Nanobody variants against a RelE family toxin from Planococcaceae

Tyr26 of the target is the only aromatic side chain at this site. It sits on a helical face with Arg11, Leu14, Gln15, Gln22, Leu23, Leu29, Gln30 and Lys33, beside a strand carrying Lys3, Ile4, Leu5 and Leu6. The target is a type II toxin-antitoxin system RelE family toxin, and the sequence used may be one domain of it. The surface is mixed: greasy patches lie among glutamines and positive charges, so a binder has to satisfy both.

The structures and the binding effects described here are all computed; none has been measured in a laboratory.

Target sequence: MLKILLDKQPRKFLQKQEKSVQLRIYNALQGLKEIPPVGDIRKMQGRQDSYRLRVGTYRAIYTIDYVSETVHILTIDNRGSIY

The binder is a nanobody, numbered sequentially along the chain shown rather than by an antibody scheme.

Starting binder sequence: QVQLQESGGGLVAAGGSLRLSCAASGNIDSIDTMGWYRQAPGKERELVASINFLGFKLYADSVKGRFTISRDNAKNTVYLAMASLKPEDTAVYYCAASPFPSSARSARSPSSYNYWGQGTQVTVSS

The predicted pose of the binder on its target:
């Protein structure tokens, strides 16, 4: 199985969310350890091995490094949030 | 690298309490999950409790209601408050840490943890 590594922005983003959102996103990220990955996934244009995972209104951008067997979560944001 | 140092073990009568501490040092920004494992003579290491950087906790069934894990991120320290101790809780208790998010299932596996302390003995006399 691949390993997941969260960058600083995703870690800080998750810390700000209510617990139900934290759990939902944290659990969805586990699907990215699988080969093939499980989730609502789209490949990003323009960069090799860059992908987007959708979890409801939230989006996680990630890359895969098969040499280190690591999924790198680069950003998480909420496209549906209005404030 | 991360280094883990346990403290708080010892000898206690059945029904008593102990509090274990584990201080992390080194590259601590990379730690997602910390936890406690224990190993009795002739047995495999087993999960006691884990806590991730978001505060989500997992307990072995054998310790639920008696043990409490907590984490002080400012001090990079995890604690295990053990109450109502039984002779079968006698073991070496190891602190463990991982930089990677874990499911509840994978958090139970010792192979999911990258860093280990040297252990602290807990002995519960009948």
């Amino acid at each position: 199985m691949l390993k997941i590594l969260l960058d600083k922005q995703p870690r800080k983003f998750l810390q700000k969310q209510e617990k139900s959102v934290q759990l939902r996103i944290y659990n969805a990220l586990q699907g990215l350890k699988e080969i093939p990955p499980v989730g609502d996934i789209r490949k990003m244009q323009g960069r090799q091995d860059s992908y987007r995972l959708r979890v409801g209104t939230y989006r996680a951008i990630y890359t895969i490094d098969y040499v280190s067997e690591t999924v790198h979560i680069l950003t998480i944001d909420n496209r549906g949030s209005i404030y | 690298q991360v280094q883990l140092q346990e403290s708080g073990g010892g000898l206690v009568a059945a029904g008593g309490s102990l509090r274990l501490s584990c201080a992390a040092s080194g590259n601590i920004d990379s730690i997602d999950t910390m936890g406690w494992y224990r190993q009795a003579p002739g047995k495999e290491r087993e999960l006691v409790a884990s806590i991730n950087f978001l505060g989500f906790k997992l307990y072995a069934d054998s310790v639920k209601g008696r043990f409490t894990i907590s984490r002080d991120n400012a001090k990079n320290t995890v604690y295990l408050a053990m109450a109502s101790l039984k002779p079968e809780d006698t073991a070496v208790y190891y602190c463990a840490a991982s930089p990677f998010p874990s499911s509840a299932r994978s958090a139970r596996s010792p192979s999911s943890y990258n860093y280990w302390g040297q252990g602290t003995q807990v002995t519960v006399s009948s």

In the starting model, binder residues Phe53, Leu54 and Phe56 of CDR2 cover the helical face. In CDR3, Phe100 lies against the target's Lys3 and Leu5, while Pro101 touches its Ile4, Leu6 and Tyr26. In CDR1, Asp32 hydrogen-bonds to Tyr26. This is the first working design, and each variant below is compared with the working design of its moment.

Variant 1. Two CDR3 mutations are made together: lysine in place of Phe100 and arginine in place of Ser102. The pair is predicted to be strongly deleterious, and the working design is unchanged. Phe100 had rested on the target's Lys3 and Leu5, and the backbone of Ser102 had hydrogen-bonded to Tyr26. The variant has no reliable modelled pose, so its new contacts cannot be read. One likely problem is charge, since Lys100 would bring a positive group towards the target's own Lys3. The share owed to Arg102 is unknown.

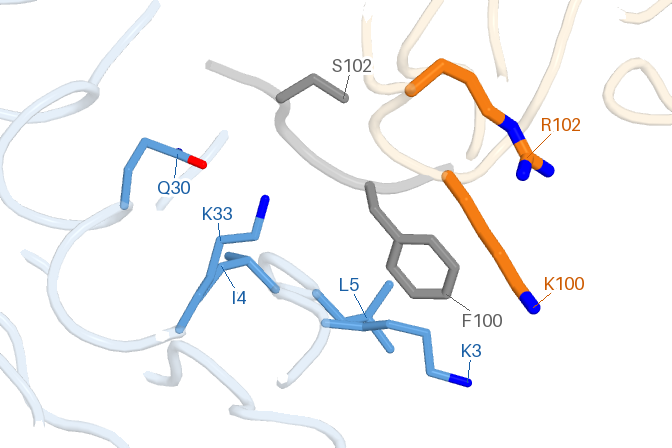
Lysine in place of binder Phe100 and arginine in place of Ser102 (old side chains gray, new ones orange), with target residues Lys3, Ile4, Leu5, Gln30 and Lys33 in blue. Dashes in these pictures mark polar contacts in a single prediction; only those that persist from model to model count as bonds in the text.

Variant 2. This one combines phenylalanine in place of Ile31, serine in place of Asp32 and leucine in place of Phe56. The combination is predicted to be strongly deleterious and is not kept. Before the change, the backbone of Ile31 hydrogen-bonds to the target's Arg11, Asp32 hydrogen-bonds to Tyr26, and Phe56 lies over Lys19, Gln22 and Leu23. Afterwards the model gives no dependable placement. With three positions altered across two loops, the contacts cannot say which mutation does the damage.

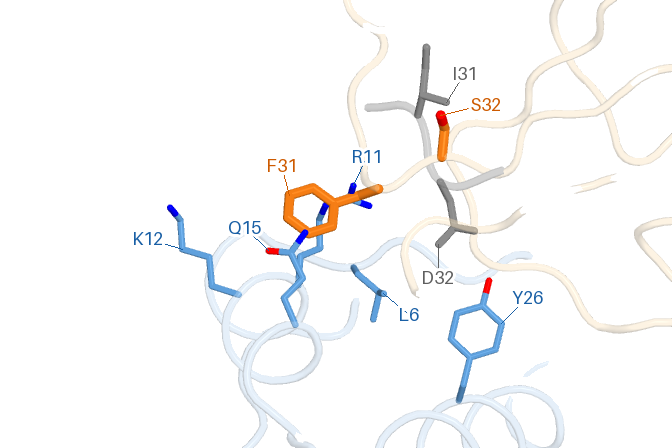
Phenylalanine in place of binder Ile31 and serine in place of Asp32, laid onto the earlier design's pose, near target residues Leu6, Arg11, Gln15 and Tyr26.

Variant 3. A single CDR3 mutation puts leucine in place of Pro101. It is predicted to be beneficial, and the variant becomes the working design. Pro101 had touched the target's Ile4, Leu6 and Tyr26. Leu101 keeps Ile4 and Tyr26, exchanges Leu6 for Leu29, and adds a backbone-to-backbone hydrogen bond with Ile4, while the existing backbone bond to Lys33 remains. The hydrogen bond from Asp32 to Tyr26 disappears, so the gain has a cost. A plausible reason for the net benefit is that leucine's larger greasy side chain suits this greasy pocket.

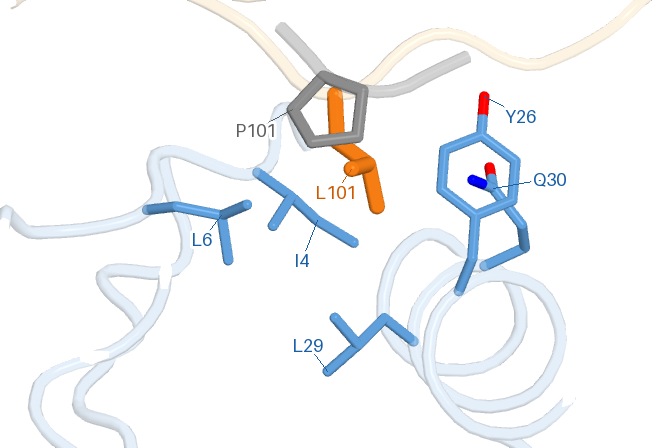
Leucine in place of binder Pro101, beside target residues Ile4, Leu6, Tyr26, Leu29 and Gln30.

Variant 4. Proline in place of Leu54, in CDR2, is paired with histidine in place of Ser102, in CDR3. The two together are predicted to be strongly deleterious, leaving the working design as it was. Leu54 had nestled among the target's Leu14, Gln15 and Gln22, and Ser102 had hydrogen-bonded to Tyr26 and Gln30. No trustworthy pose replaces these contacts. Proline probably fills the space beside Leu14 less well than leucine, but the effect of His102 is not separated from it.

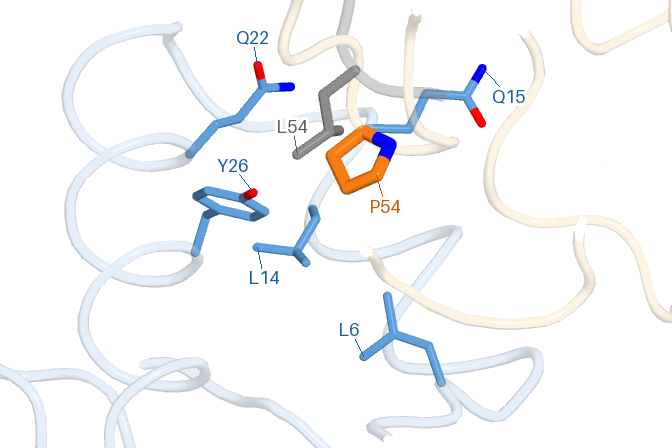
Proline in place of binder Leu54, near target residues Leu6, Leu14, Gln15, Gln22 and Tyr26.

Variant 5. Three mutations come together: methionine in place of Phe56, asparagine in place of Leu58 and aspartate in place of Phe100. As a set they are predicted to be deleterious, and the working design stands. Met56 keeps the target's Leu23 and Tyr26 but gives up Lys19 and Gln22. Asp100 trades the packing of Phe100 against Ile4 and Leu5 for a side-chain hydrogen bond to the backbone of Ile4, and still touches Lys3. Position 58 has no steady target contact before or after. Some contacts are lost and others gained, and they do not show which mutation is responsible.

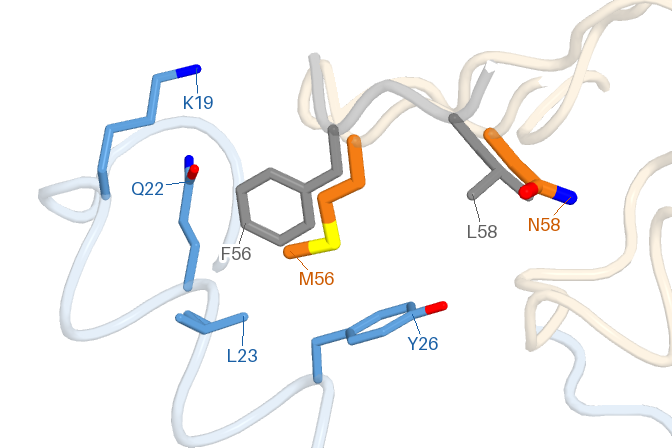
Methionine in place of binder Phe56 and asparagine in place of Leu58, near target residues Lys19, Gln22, Leu23 and Tyr26.

Variant 6. Arginine in place of Ser30 and leucine in place of Asp32, both in CDR1, join methionine in place of Phe56 in CDR2. The trio is predicted to be beneficial, and all three mutations are carried forward. Asp32 had formed a salt bridge with the target's Arg11; Leu32 instead lies against Leu6 and Arg11. Met56 keeps Gln22, Leu23 and Tyr26, while Arg30 only grazes Arg11. Leucine's greasy side chain may suit Leu6 better than a charged one, but the benefit belongs to the set, since no mutation is tested alone here.

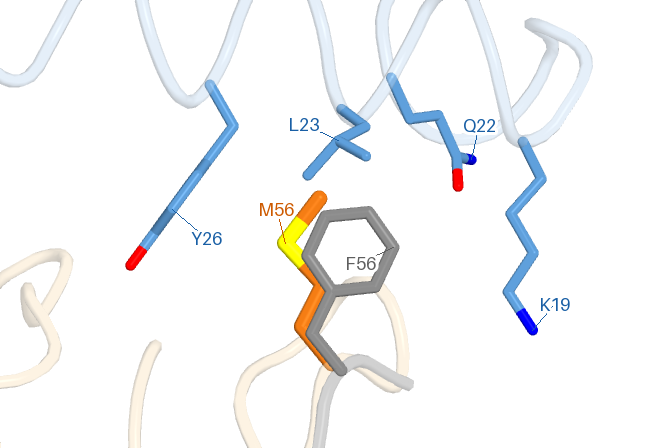
Methionine in place of binder Phe56, with target residues Lys19, Gln22, Leu23 and Tyr26.

Variant 7. Alanine in place of Phe53 is a lone CDR2 mutation. It is predicted to be strongly deleterious, so Phe53 stays in the working design. Phe53 spans the target's Leu6, Arg11, Leu14 and Gln15. Ala53 still touches Arg11 and gains a backbone hydrogen bond to Gln15, but the contacts with Leu6 and Leu14 are gone. Its neighbour Leu54 also loses its packing on Gln15 and Gln22. The likely reason is size: alanine is too small to cover what the aromatic ring covers.

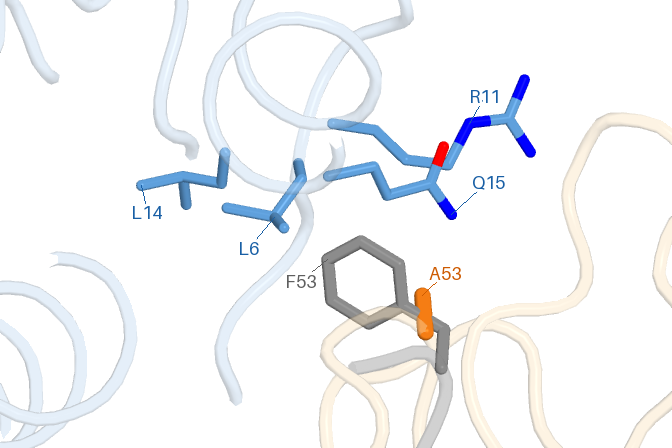
Alanine in place of binder Phe53, with target residues Leu6, Arg11, Leu14 and Gln15.

Variant 8. Here glutamate takes the place of Ser106, in CDR3. This single mutation is predicted to be beneficial, and the working design now includes it. Ser106 had hardly met the target's Lys33, whereas Glu106 forms a salt bridge with it. Ser103 gives up its hydrogen bond to Lys33, and the backbone of Leu101 gains one to Gln30. The simplest reading is opposite charges: a negative side chain answers a lysine that serine left largely unused.

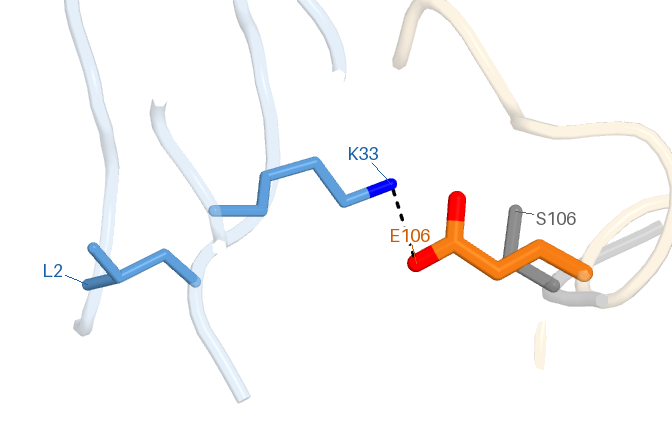
Glutamate in place of binder Ser106, beside target residues Leu2 and Lys33.

Variant 9. The mutation is glutamine in place of Asp29, in CDR1. It is predicted to be neutral, and the working design keeps Asp29. Both the old and the new side chain make only marginal contact with the target's Arg11. Removing the negative charge therefore costs little in the model, presumably because residue 29 lies at the edge of the interface.

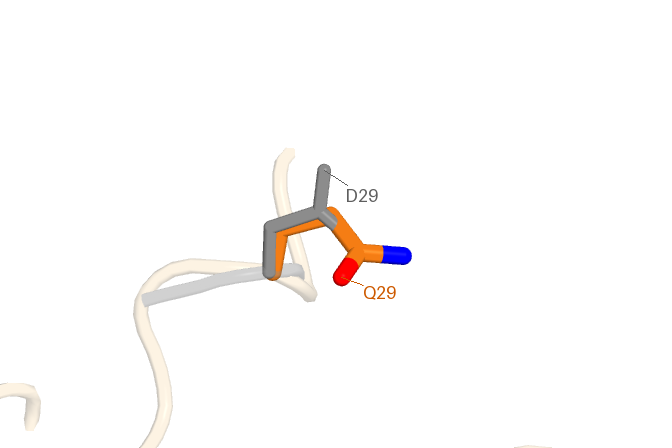
Glutamine in place of binder Asp29, a position with no target residue close enough to be drawn.

Variant 10. Aspartate in place of Leu54, isoleucine in place of Leu101 and aspartate in place of Glu106 are tried as a set. The set is predicted to be strongly deleterious and goes no further. Leu54 had sat against the target's Leu14, Gln15 and Gln22, Leu101 against Ile4 and Tyr26, and Glu106 had paired with Lys33. None of this can be traced in the variant, whose pose is unreliable. A charged Asp54 beside Leu14 is a reasonable suspect, though the other two mutations are not cleared.

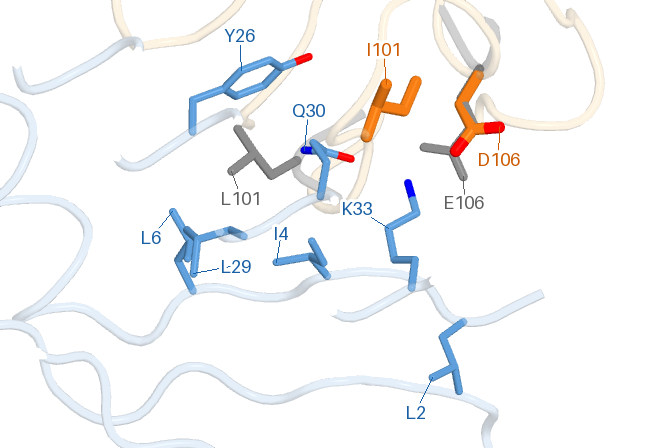
Isoleucine in place of binder Leu101 and aspartate in place of Glu106, laid onto the earlier design's pose, near target residues Ile4, Tyr26, Leu29, Gln30 and Lys33.

Variant 11. Position 29 is changed again, this time with alanine in place of Asp29. The result is predicted to be neutral, and aspartate is retained. Ala29 brushes the target's Arg11 about as lightly as Asp29 does. A short, uncharged side chain is tolerated here, which fits a position that adds little to the modelled contact.

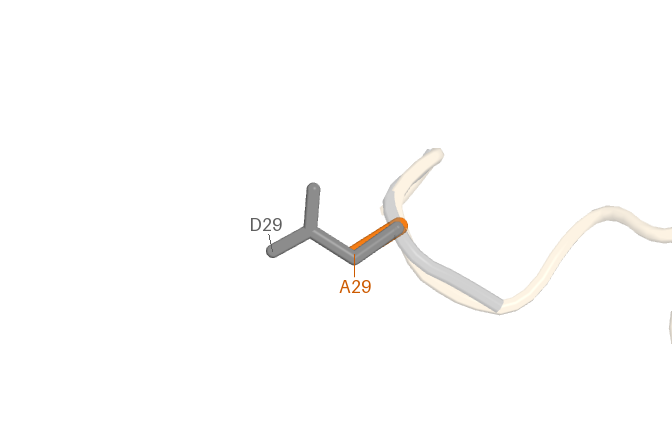
Alanine in place of binder Asp29, where no target residue is close enough to be drawn.

Variant 12. Alanine in place of Leu54 is combined with isoleucine in place of Leu101 and leucine in place of Ala104. Together they are predicted to be strongly deleterious, and the working design does not change. Leu54 and Leu101 hold the same contacts as before, and Ala104 only skims the target's Tyr26. The model finds no dependable pose for the variant. Alanine at 54 would leave less greasy surface against Leu14, which may contribute, but the three effects remain entangled.

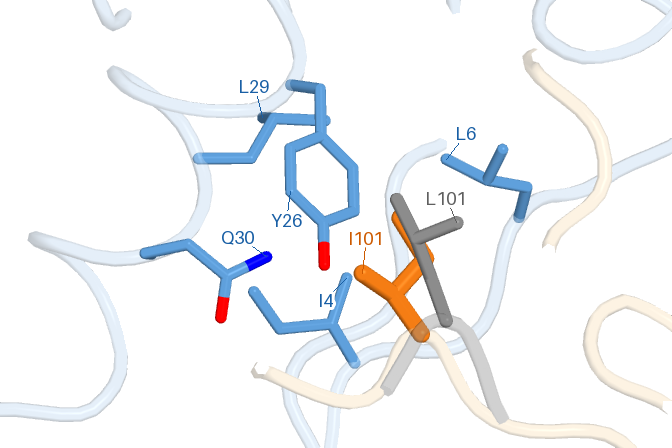
Isoleucine in place of binder Leu101, with target residues Ile4, Leu6, Tyr26, Leu29 and Gln30.

Variant 13. Two CDR3 mutations are paired: arginine in place of Leu101 and glycine in place of Ser103. The pair is predicted to be strongly deleterious, and neither is adopted. Leu101 packs against the target's Ile4 and Tyr26 and bonds through its backbone to Ile4 and Gln30; Ser103 has only slight contact with Tyr26, Gln30 and Lys33. The new pose is too uncertain to read. A charged arginine probably fits poorly where leucine meets Ile4, with Gly103 as a possible second cause.

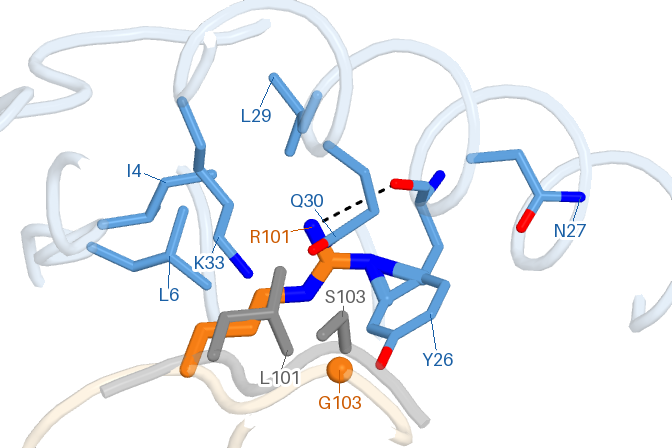
Arginine in place of binder Leu101 and glycine in place of Ser103, near target residues Ile4, Tyr26, Leu29, Gln30 and Lys33.

Variant 14. Aspartate in place of Phe100 is joined by leucine in place of Ser102. The pair is predicted to be beneficial, and both mutations enter the working design. Phe100 had packed on the target's Lys3, Ile4 and Leu5. Asp100 still touches Lys3, forms a salt bridge with Lys33, and hydrogen-bonds through its side chain to the backbone of Ile4. Leu102 keeps the backbone hydrogen bond to Tyr26. A negative charge plausibly suits the space between two lysines, though what Leu102 adds is not isolated.

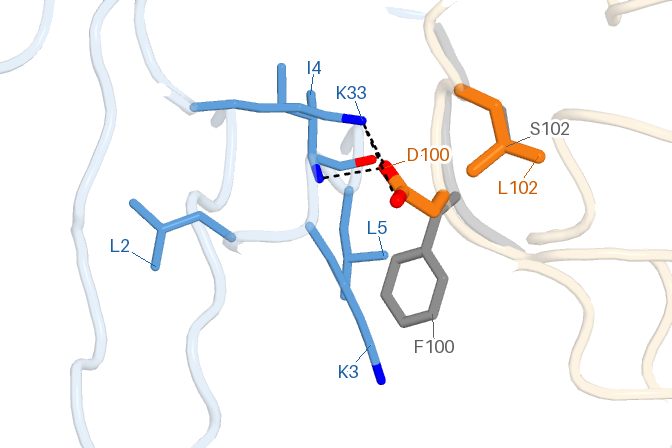
Aspartate in place of binder Phe100 and leucine in place of Ser102, with target residues Lys3, Ile4, Leu5 and Lys33.

Variant 15. Tyrosine in place of Leu102 is the only mutation. It is predicted to be deleterious, so leucine remains. The backbone hydrogen bond to the target's Tyr26 is present with either residue, and Glu106 even gains a contact with Met1. The listed contacts therefore do not explain the loss.

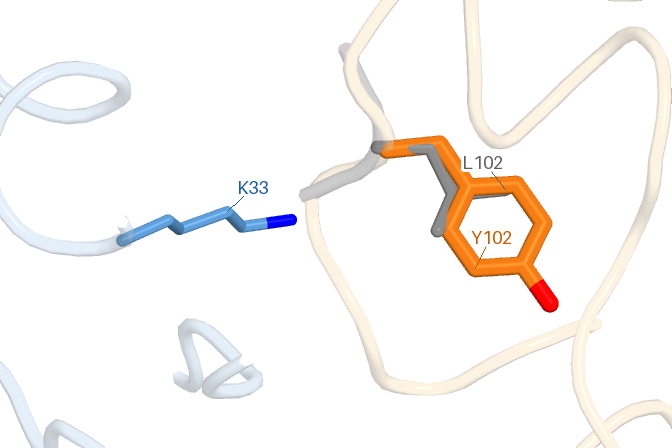
Tyrosine in place of binder Leu102, with target residue Lys33.

Variant 16. Serine in place of Arg30, valine in place of Thr33 and threonine in place of Lys57 are made together. The set is predicted to be neutral, and the working design is left alone. Arg30 had only grazed the target's Asp7 and Arg11, and Ser30 has no steady contact. Positions 33 and 57 have none before or after. Pro99 loses its packing on Leu5, apparently without much consequence. The small effect is in keeping with how little these three side chains touch the target.

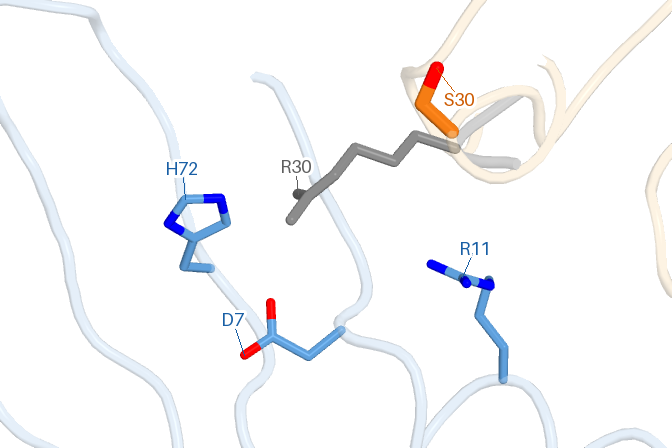
Serine in place of binder Arg30, near target residues Asp7, Arg11 and His72.

The best design overall is the one from variant 14. It is predicted to be far better than the starting design, and its modelled interface is confident. It differs from the start by Arg30, Leu32, Met56, Asp100, Leu101, Leu102 and Glu106.

Final binder sequence: QVQLQESGGGLVAAGGSLRLSCAASGNIDRILTMGWYRQAPGKERELVASINFLGMKLYADSVKGRFTISRDNAKNTVYLAMASLKPEDTAVYYCAASPDLLSAREARSPSSYNYWGQGTQVTVSS

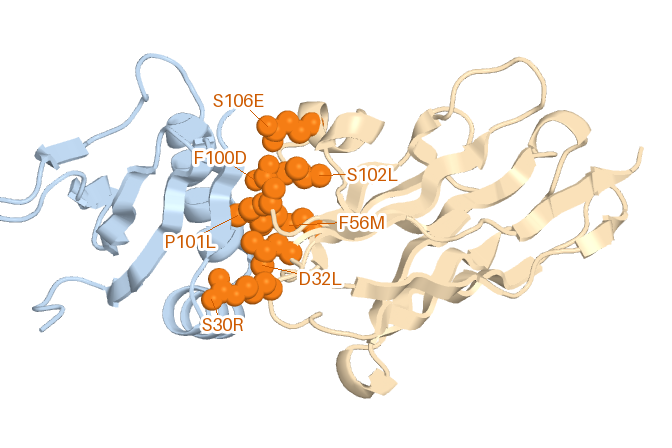
The whole final complex, with the target in pale blue, the binder in pale orange, and the side chains that differ from the start as orange spheres.

What this target wants from a binder

The predictions favor a greasy CDR2 against the helical face. Position 53 has the clearest case: it needs a large aromatic such as phenylalanine across Leu6, Arg11, Leu14 and Gln15, and alanine alone is costly. Leucine is the safe choice at 54, because proline, aspartate and alanine all appear in failed variants, though never alone. Methionine works at 56 in the best design, but its own effect is not isolated.

In CDR3, leucine at 101 beats proline in a direct comparison and meets Ile4 and Tyr26. Isoleucine and arginine there appear only in failed combinations. Negative charge suits the lysines: glutamate at 106 pairs with Lys33 and helps on its own, while aspartate at 100 reaches Lys3 and Lys33 but has a mixed record, failing in one set and succeeding in another. Lysine at 100 is best avoided. At 102, leucine is favored over tyrosine, for reasons the contacts do not show.

In CDR1, leucine at 32 belongs to a successful set and covers Leu6 and Arg11. Position 29 tolerates change, and position 30 seems to matter little, so neither is a promising place to seek large predicted gains.